The target is a coil-containing protein from an unclassified member of the Caudoviricetes, and the sequence used may represent a single domain. Its binding site comprises a strand, the loop that follows it and one face of a helix. The binder is a 124-residue nanobody (VHH). All structures and effects described here come from a predictive model rather than measurement, and real binding may differ.

Target sequence: MSNITIKEEFLAGTSFKAAITEARDLSRRMSVAYVEFQFNGVTCNIGQDADLFLAEEDYRDGATRITYA

Starting binder: QVQLQESGGGLVQAGGSLRLSCAASGRTISNYDVGWFRQAPGKEREFVATVLSSLGSVVYADFVKGRFTLSRDNAKNMVYLQMNSLKPEDTAVYYCGAPDTTLNPLRSENYEYWGQGTQVTVSS

The two are predicted to dock like this:
């Protein structure tokens, strides 16, 4: 496992779709296992090959933790 | 081409705070990722935090652990690093830098533009 999970903080008003899209792209750009962020109280860990459609579905379904690699 | 100038360094006691500033000229800073790195004697430059041009979000190195806050003021063309709960191991020269491209912002070798650096010394 890459020893690096990079924490990201988004500006207020960022959509969930934009946040997970940037986090996945950023994890690739930085070559890290996960980009971690909090989004409306949900803890998200998004990796380089994360299934963003599933992440959005989990968010809509009320998940409190979302992790896709 | 962008020119960067750091300020705000100094000597503080452990537990203290400093606010570093990175002033940009020549280009609008919001079009760039702007990162802070630090370098202690005998060490390579270490990633601290970067504000990203895309969404204006910030990424932090793990050692920061909520102690530092990076922000951008587009009207003043400034980036600020608020450093709280400082520890002796934070002692270093702090540099702001901007990459020319969308390369890996964690790696100092991908930054084309750098300031001169500002010394932060934290005494116990």

In the starting design, binder V58 (CDR2) and Y60 (framework) form backbone hydrogen bonds with the target strand, while CDR1 and CDR3 meet the helix. Each variant is built on and compared with the baseline, the best design up to that point, and its substitutions are carried forward only where stated.

S57A/P105Q alters two binder loops: S57 in CDR2 hydrogen-bonds to target E8 and rests against E8 and F10, while P105 in CDR3 lies against target R29 and M30. For binding to the target, the pair is predicted to be very harmful. The binder can no longer be placed reliably. Losing the hydroxyl or the rigid ring could be responsible, but this variant cannot separate the two.

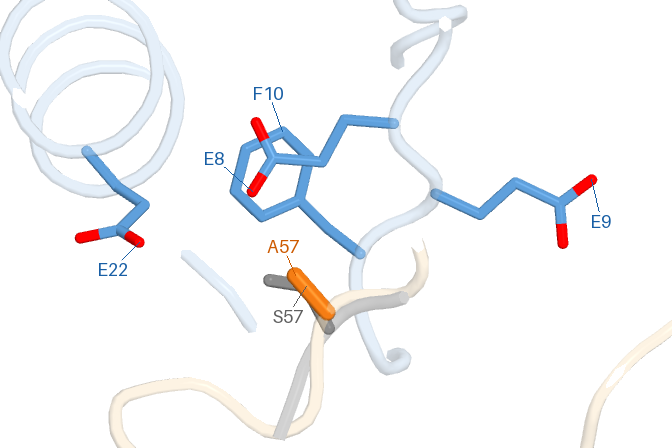
S57A near target E8, E9, F10 and E22, with the old side chain in gray, the new one in orange and target residues in blue. The close-ups each come from a single predicted structure, whose polar contacts are dashed; some don't hold up in repeat predictions, and the text doesn't count them.

T102K replaces a CDR3 threonine whose backbone hydrogen-bonds to target R29. Predicted binding holds about steady versus the baseline. K102 only grazes R29, which suggests that neither the threonine nor that hydrogen bond is essential.

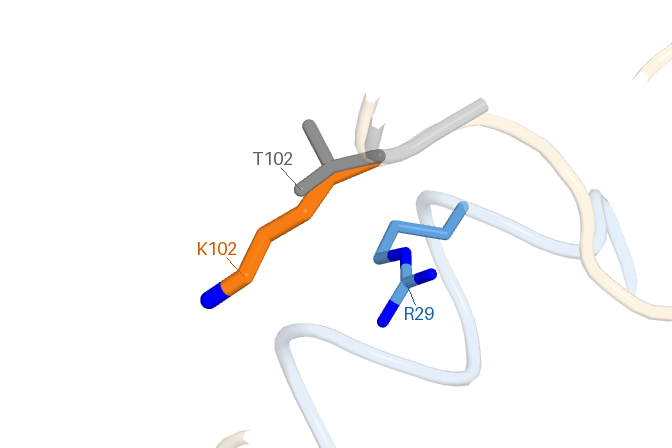
T102K beside target R29.

L55R changes a CDR2 leucine that nestles against target F10, A18 and E22. With it applied, binding is expected to be reduced. R55 forms a salt bridge with E22, but the leucine's packing disappears, as does the hydrogen bond from binder S54 to E22. The new charge pair apparently does not repay these losses.

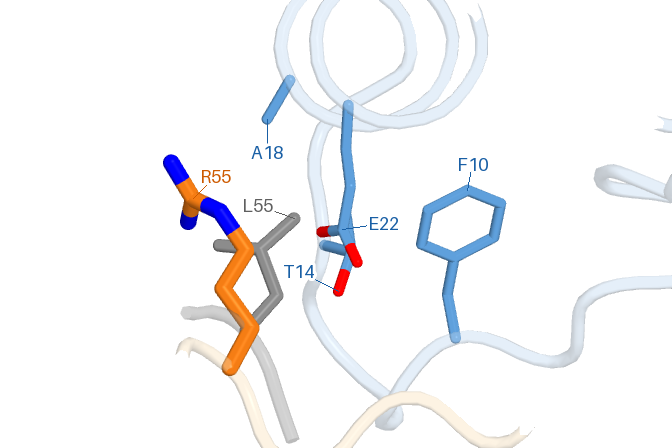
L55R among target F10, T14, A18 and E22.

P105S exchanges the CDR3 proline lying against target R29 and M30 for a small polar residue. With it in place, modelled binding falls. S105 makes only marginal contact with both residues, so the ring probably supplies useful nonpolar surface and may also hold the loop in shape.

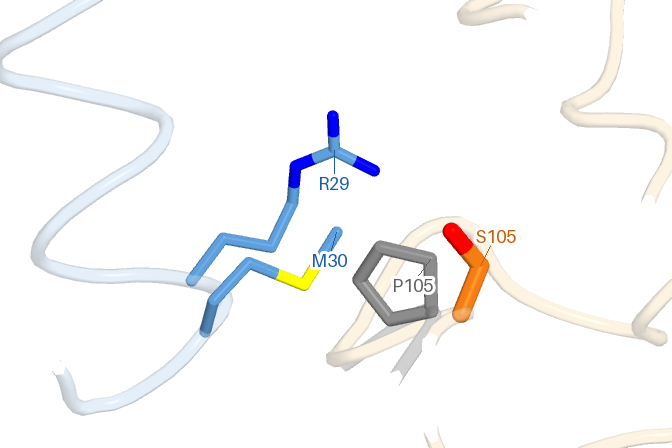
P105S beside target R29 and M30.

Consider S57R, which puts a long cationic side chain where the CDR2 serine meets target E8 and F10. It is predicted to hurt binding severely. No dependable bound arrangement emerges. Although the nearby glutamates offer complementary charge, there is probably too little room for arginine.

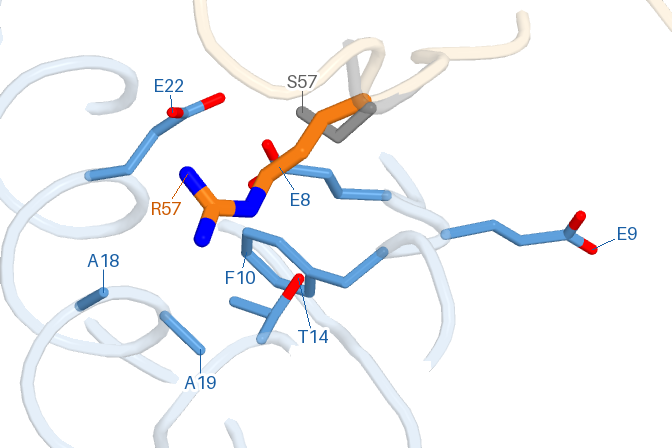
S57R laid onto the baseline pose, with target residues including E8, F10 and E22.

L106W enlarges a CDR3 leucine that contacts target I6 and M30. In comparison to the baseline, this variant shows a large loss of predicted affinity. Its position on the target becomes uncertain, plausibly because the indole is too bulky for the nonpolar patch between strand and helix.

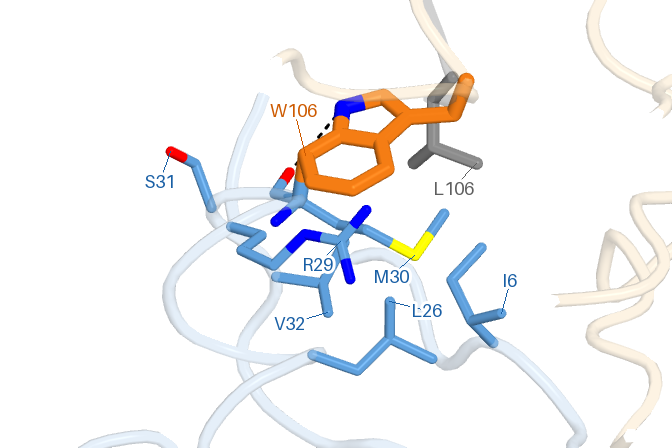
L106W with surrounding target residues, including I6, L26 and M30.

L103A shortens a CDR3 residue whose backbone hydrogen-bonds to target R29. For computed binding, the substitution is essentially inconsequential. A103 keeps the bond, as is reasonable for an interaction that does not use the side chain.

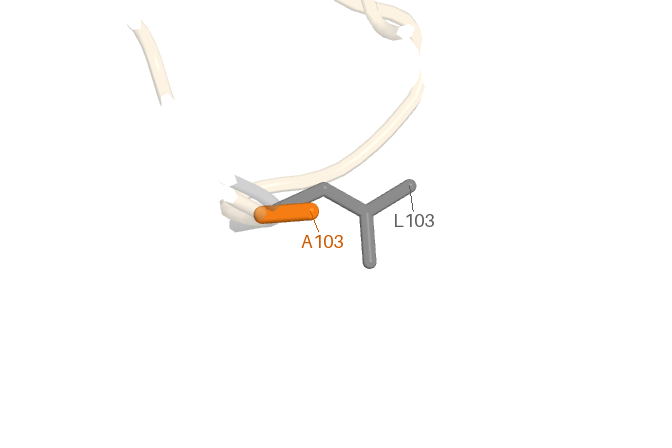
L103A, with no target residue close enough to be drawn.

P105G removes the CDR3 proline ring that rests on target R29 and M30. Predicted binding deteriorates sharply versus the baseline. The complex cannot be modelled with confidence. Glycine offers even less contact surface than serine and allows more backbone freedom, which may explain why it costs more than P105S.

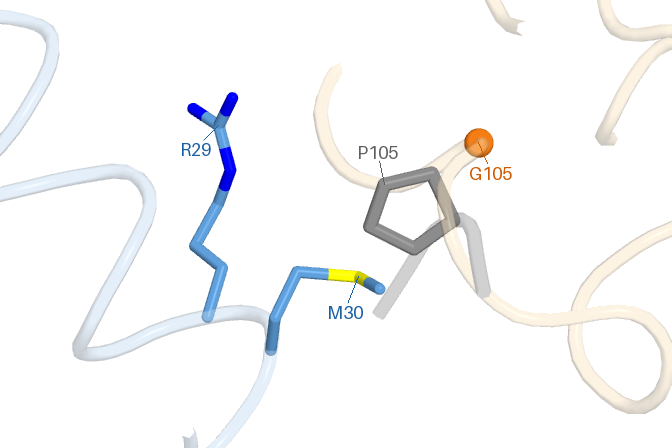
P105G beside target R29 and M30.

P99L replaces a CDR3 proline that has no persistent contact with the target. With it applied, binding is expected to be enhanced, and P99L is carried forward. L99 only brushes target R29, so direct contact explains little. Leucine may improve local nonpolar packing or let the loop settle more favorably.

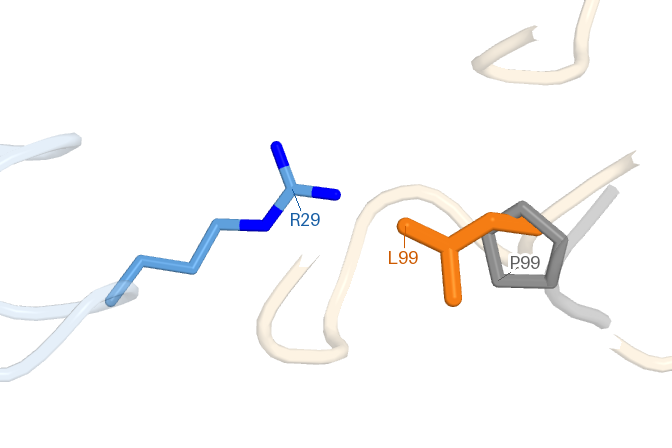
P99L near target R29.

S57I places a branched nonpolar residue at the CDR2 serine, which in this baseline hydrogen-bonds to target E8 and E22 and touches F10. With it in place, modelled binding falls steeply. The binder shifts, bringing I57 against target I6 and binder V59 against target M30. Binder S54 loses its bond to E22, and binder L55 leaves F10 and A18. A bulky side chain without a hydroxyl seems to displace CDR2.

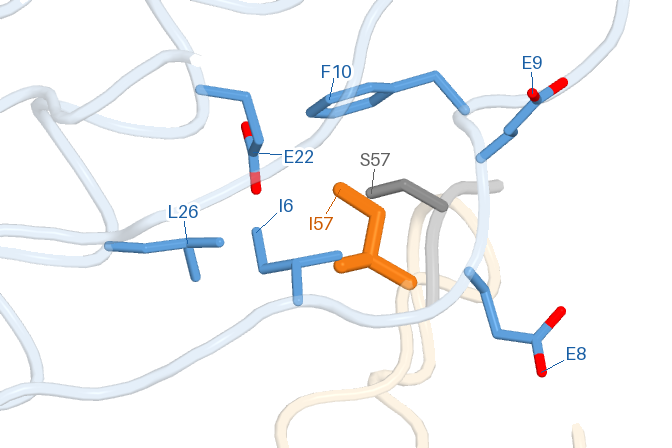
S57I with target residues including I6, E8, F10 and E22.

Consider D33A, which removes the CDR1 carboxylate that forms a salt bridge with target R29. It is predicted to hurt binding greatly. A33 has no lasting contact with the target, and the hydrogen bonds from binder S54 to target E22 and from the binder L103 backbone to R29 also disappear, although binder V59 gains contact with target M30. The salt bridge probably both anchors the binder and positions R29 for CDR3.

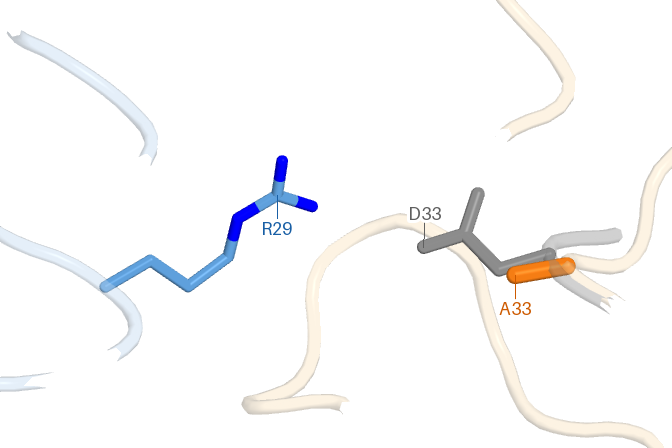
D33A beside target R29.

S57T adds a methyl group to the CDR2 serine that bonds to target E8 and E22 and lies against F10. In comparison to the baseline, this variant shows a loss of predicted affinity. T57 still touches E8 and bonds to E22, but lacks the E8 hydrogen bond and the F10 contact. As with S57I, binder L55 leaves target F10 and A18 while binder V59 reaches target M30. The retained hydroxyl may make threonine less costly than isoleucine, yet even one extra methyl appears to crowd this position.

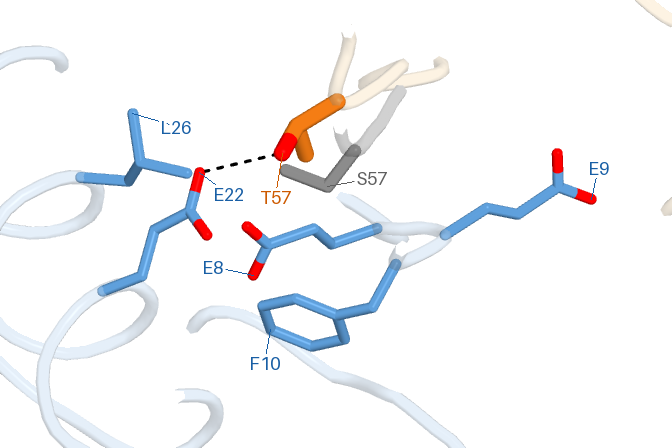
S57T among target E8, E9, F10, E22 and L26.

L55W/V59I enlarges two CDR2 residues: L55, which contacts target F10, A18 and E22, and V59, which contacts target I6 and E8. For binding to the target, the pair is computed to be harmful. I59 keeps the valine's partners, whereas W55 retains only E22, and binder S54 loses its hydrogen bond to that glutamate. These changes suggest a poor fit for tryptophan, though neither substitution is tested alone.

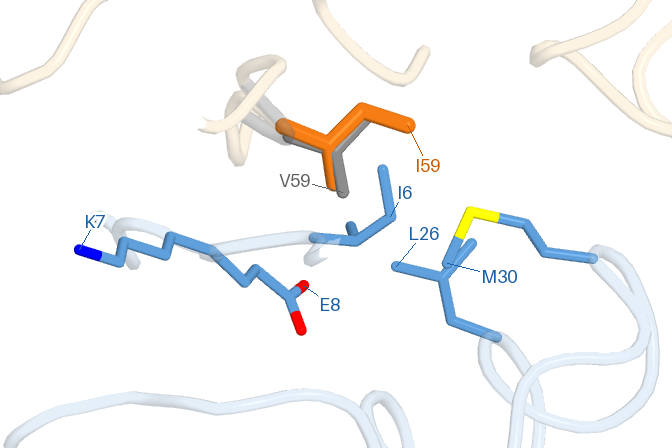
V59I among target I6, K7, E8, L26 and M30.

N104S shortens a CDR3 asparagine that rests on target M30 and hydrogen-bonds to its backbone. Predicted binding improves over the baseline, and N104S is carried forward with P99L. S104 lacks the hydrogen bond and only skims target R29 and M30, so the contacts do not explain the gain.

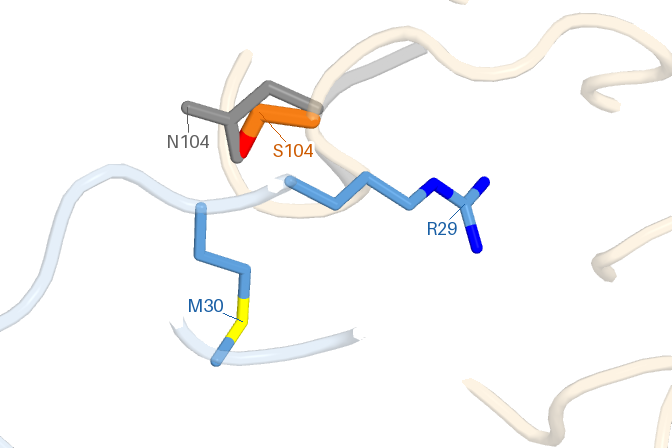
N104S beside target R29 and M30.

N110D introduces a negative charge at a CDR3 position with no consistent target contact. With it applied, binding is expected to be enhanced, and N110D joins the baseline. D110 also makes no lasting contact, but packing extends elsewhere: binder L52 now meets target E22, and binder V59 and P105 both meet target L26. The effect is probably indirect, perhaps through a small adjustment of CDR3 that seats the binder closer to the helix.

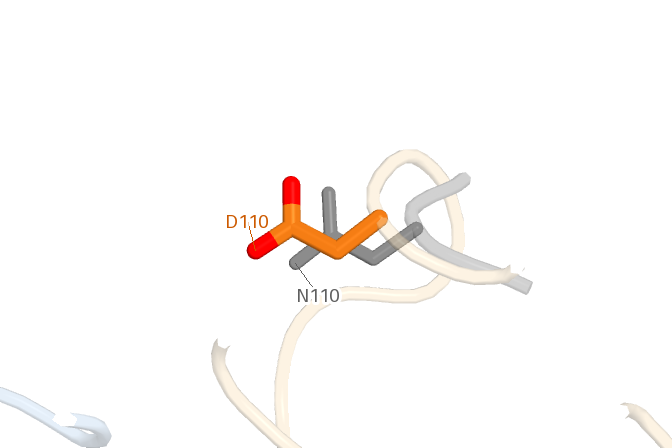
N110D, with no target residue close enough to be drawn.

L99Q puts a polar amide in place of the CDR3 leucine that lightly touches target R29. With it in place, modelled binding falls sharply. Q99 grazes R29 much as leucine does, and binder L52 loses contact with target E22, a small change for so large an effect. Together with P99L, this suggests that leucine's nonpolar bulk supports the structure of the loop.

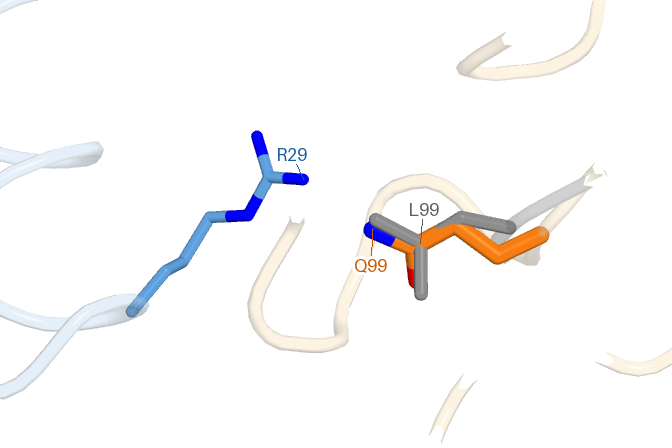
L99Q near target R29.

Consider L55G/V58P, both in CDR2, where L55 lies against target F10, A18 and E22 and V58 forms a backbone-to-backbone hydrogen bond with target E9. The pair is predicted to hurt binding severely. No reliable placement of the binder is found. Glycine removes the nonpolar side chain, and proline lacks the amide hydrogen used in strand pairing, so either or both could be responsible.

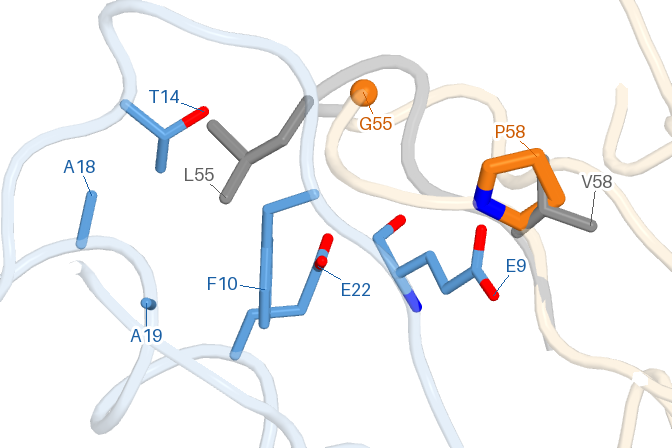
L55G/V58P laid onto the baseline pose, with target residues including E9, F10, A18 and E22.

T102R/S104R introduces two arginines into CDR3, where T102 makes only slight contact with target R29, and S104 with R29 and M30. In comparison to the baseline, this variant shows a gain in predicted affinity, and both substitutions are carried forward. R102 forms a salt bridge with target D25 and lies against R29 despite their like charges, while R104 rests on M30. Binder V59 regains target E8 and binder P105 regains R29, whereas binder L52 and S57 lose their interactions with target E22 and V59 leaves target L26. The salt bridge and added packing plausibly outweigh these losses. Since T102K is neutral in the starting design, positive charge at 102 may not suffice, and the share of each arginine remains unresolved.

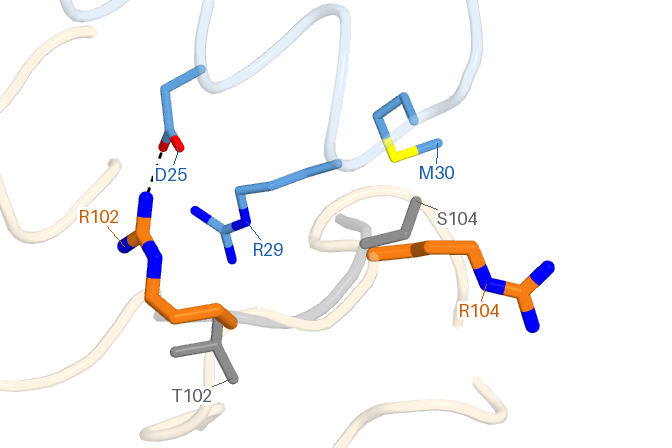
T102R/S104R with target D25, R29 and M30.

D33S replaces the CDR1 aspartate paired with target R29 by a small, neutral hydroxyl residue. For binding to the target, it is predicted to be very harmful. The bound arrangement becomes uncertain. As alanine is also costly here, the position appears to need a negative charge, for which polarity alone does not substitute.

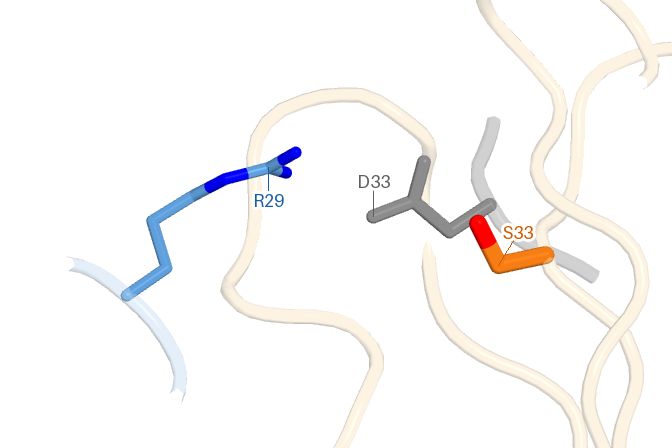
D33S beside target R29.

The best design overall is P99L/T102R/N104R/N110D, with position 104 reached by way of serine. All four substitutions lie in CDR3. Its predicted binding is far better than that of the starting design, and its interface is modelled with confidence.

Final binder: QVQLQESGGGLVQAGGSLRLSCAASGRTISNYDVGWFRQAPGKEREFVATVLSSLGSVVYADFVKGRFTLSRDNAKNMVYLQMNSLKPEDTAVYYCGALDTRLRPLRSEDYEYWGQGTQVTVSS

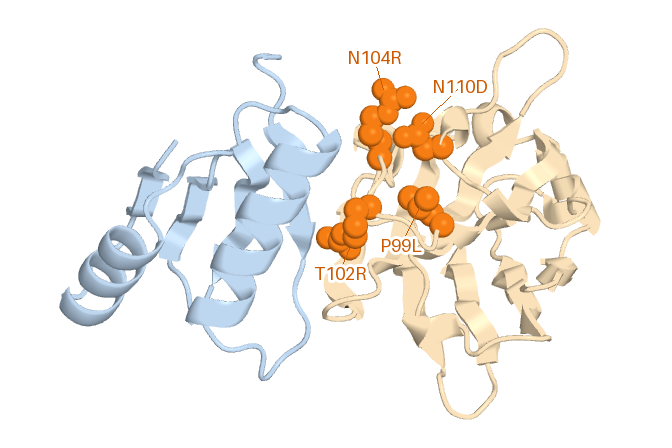
The whole final complex, with the target in pale blue, the binder in pale orange and the side chains that differ from the start as orange spheres.

The predictions favor a binder that engages the target's strand and helix together. In CDR2, they favor a small hydroxyl side chain at binder 57, where serine bonds to target E8, and a leucine at 55 to cover target F10, A18 and E22. The final design also keeps the hydrogen bond from binder S54 to target E22, the backbone pairing of binder V58 with target E9, and the packing of binder V59 on target I6 and E8. On the helix, the predictions favor a carboxylate at binder 33 opposite target R29, a proline at 105 against R29 and M30, and a medium-sized nonpolar residue at 106 between target I6 and M30.

The room for predicted improvement lies in CDR3 around these anchors: leucine at 99 and aspartate at 110, which probably act indirectly, and the arginine pair at 102 and 104, which reaches target D25 and M30. Binder 103 contributes through its backbone and tolerates alanine. The predictions disfavor neutralizing 33, enlarging 57, replacing the proline at 105 with a small or flexible residue, placing tryptophan at 106 or glutamine at 99, and trading the nonpolar packing at 55 for a salt bridge.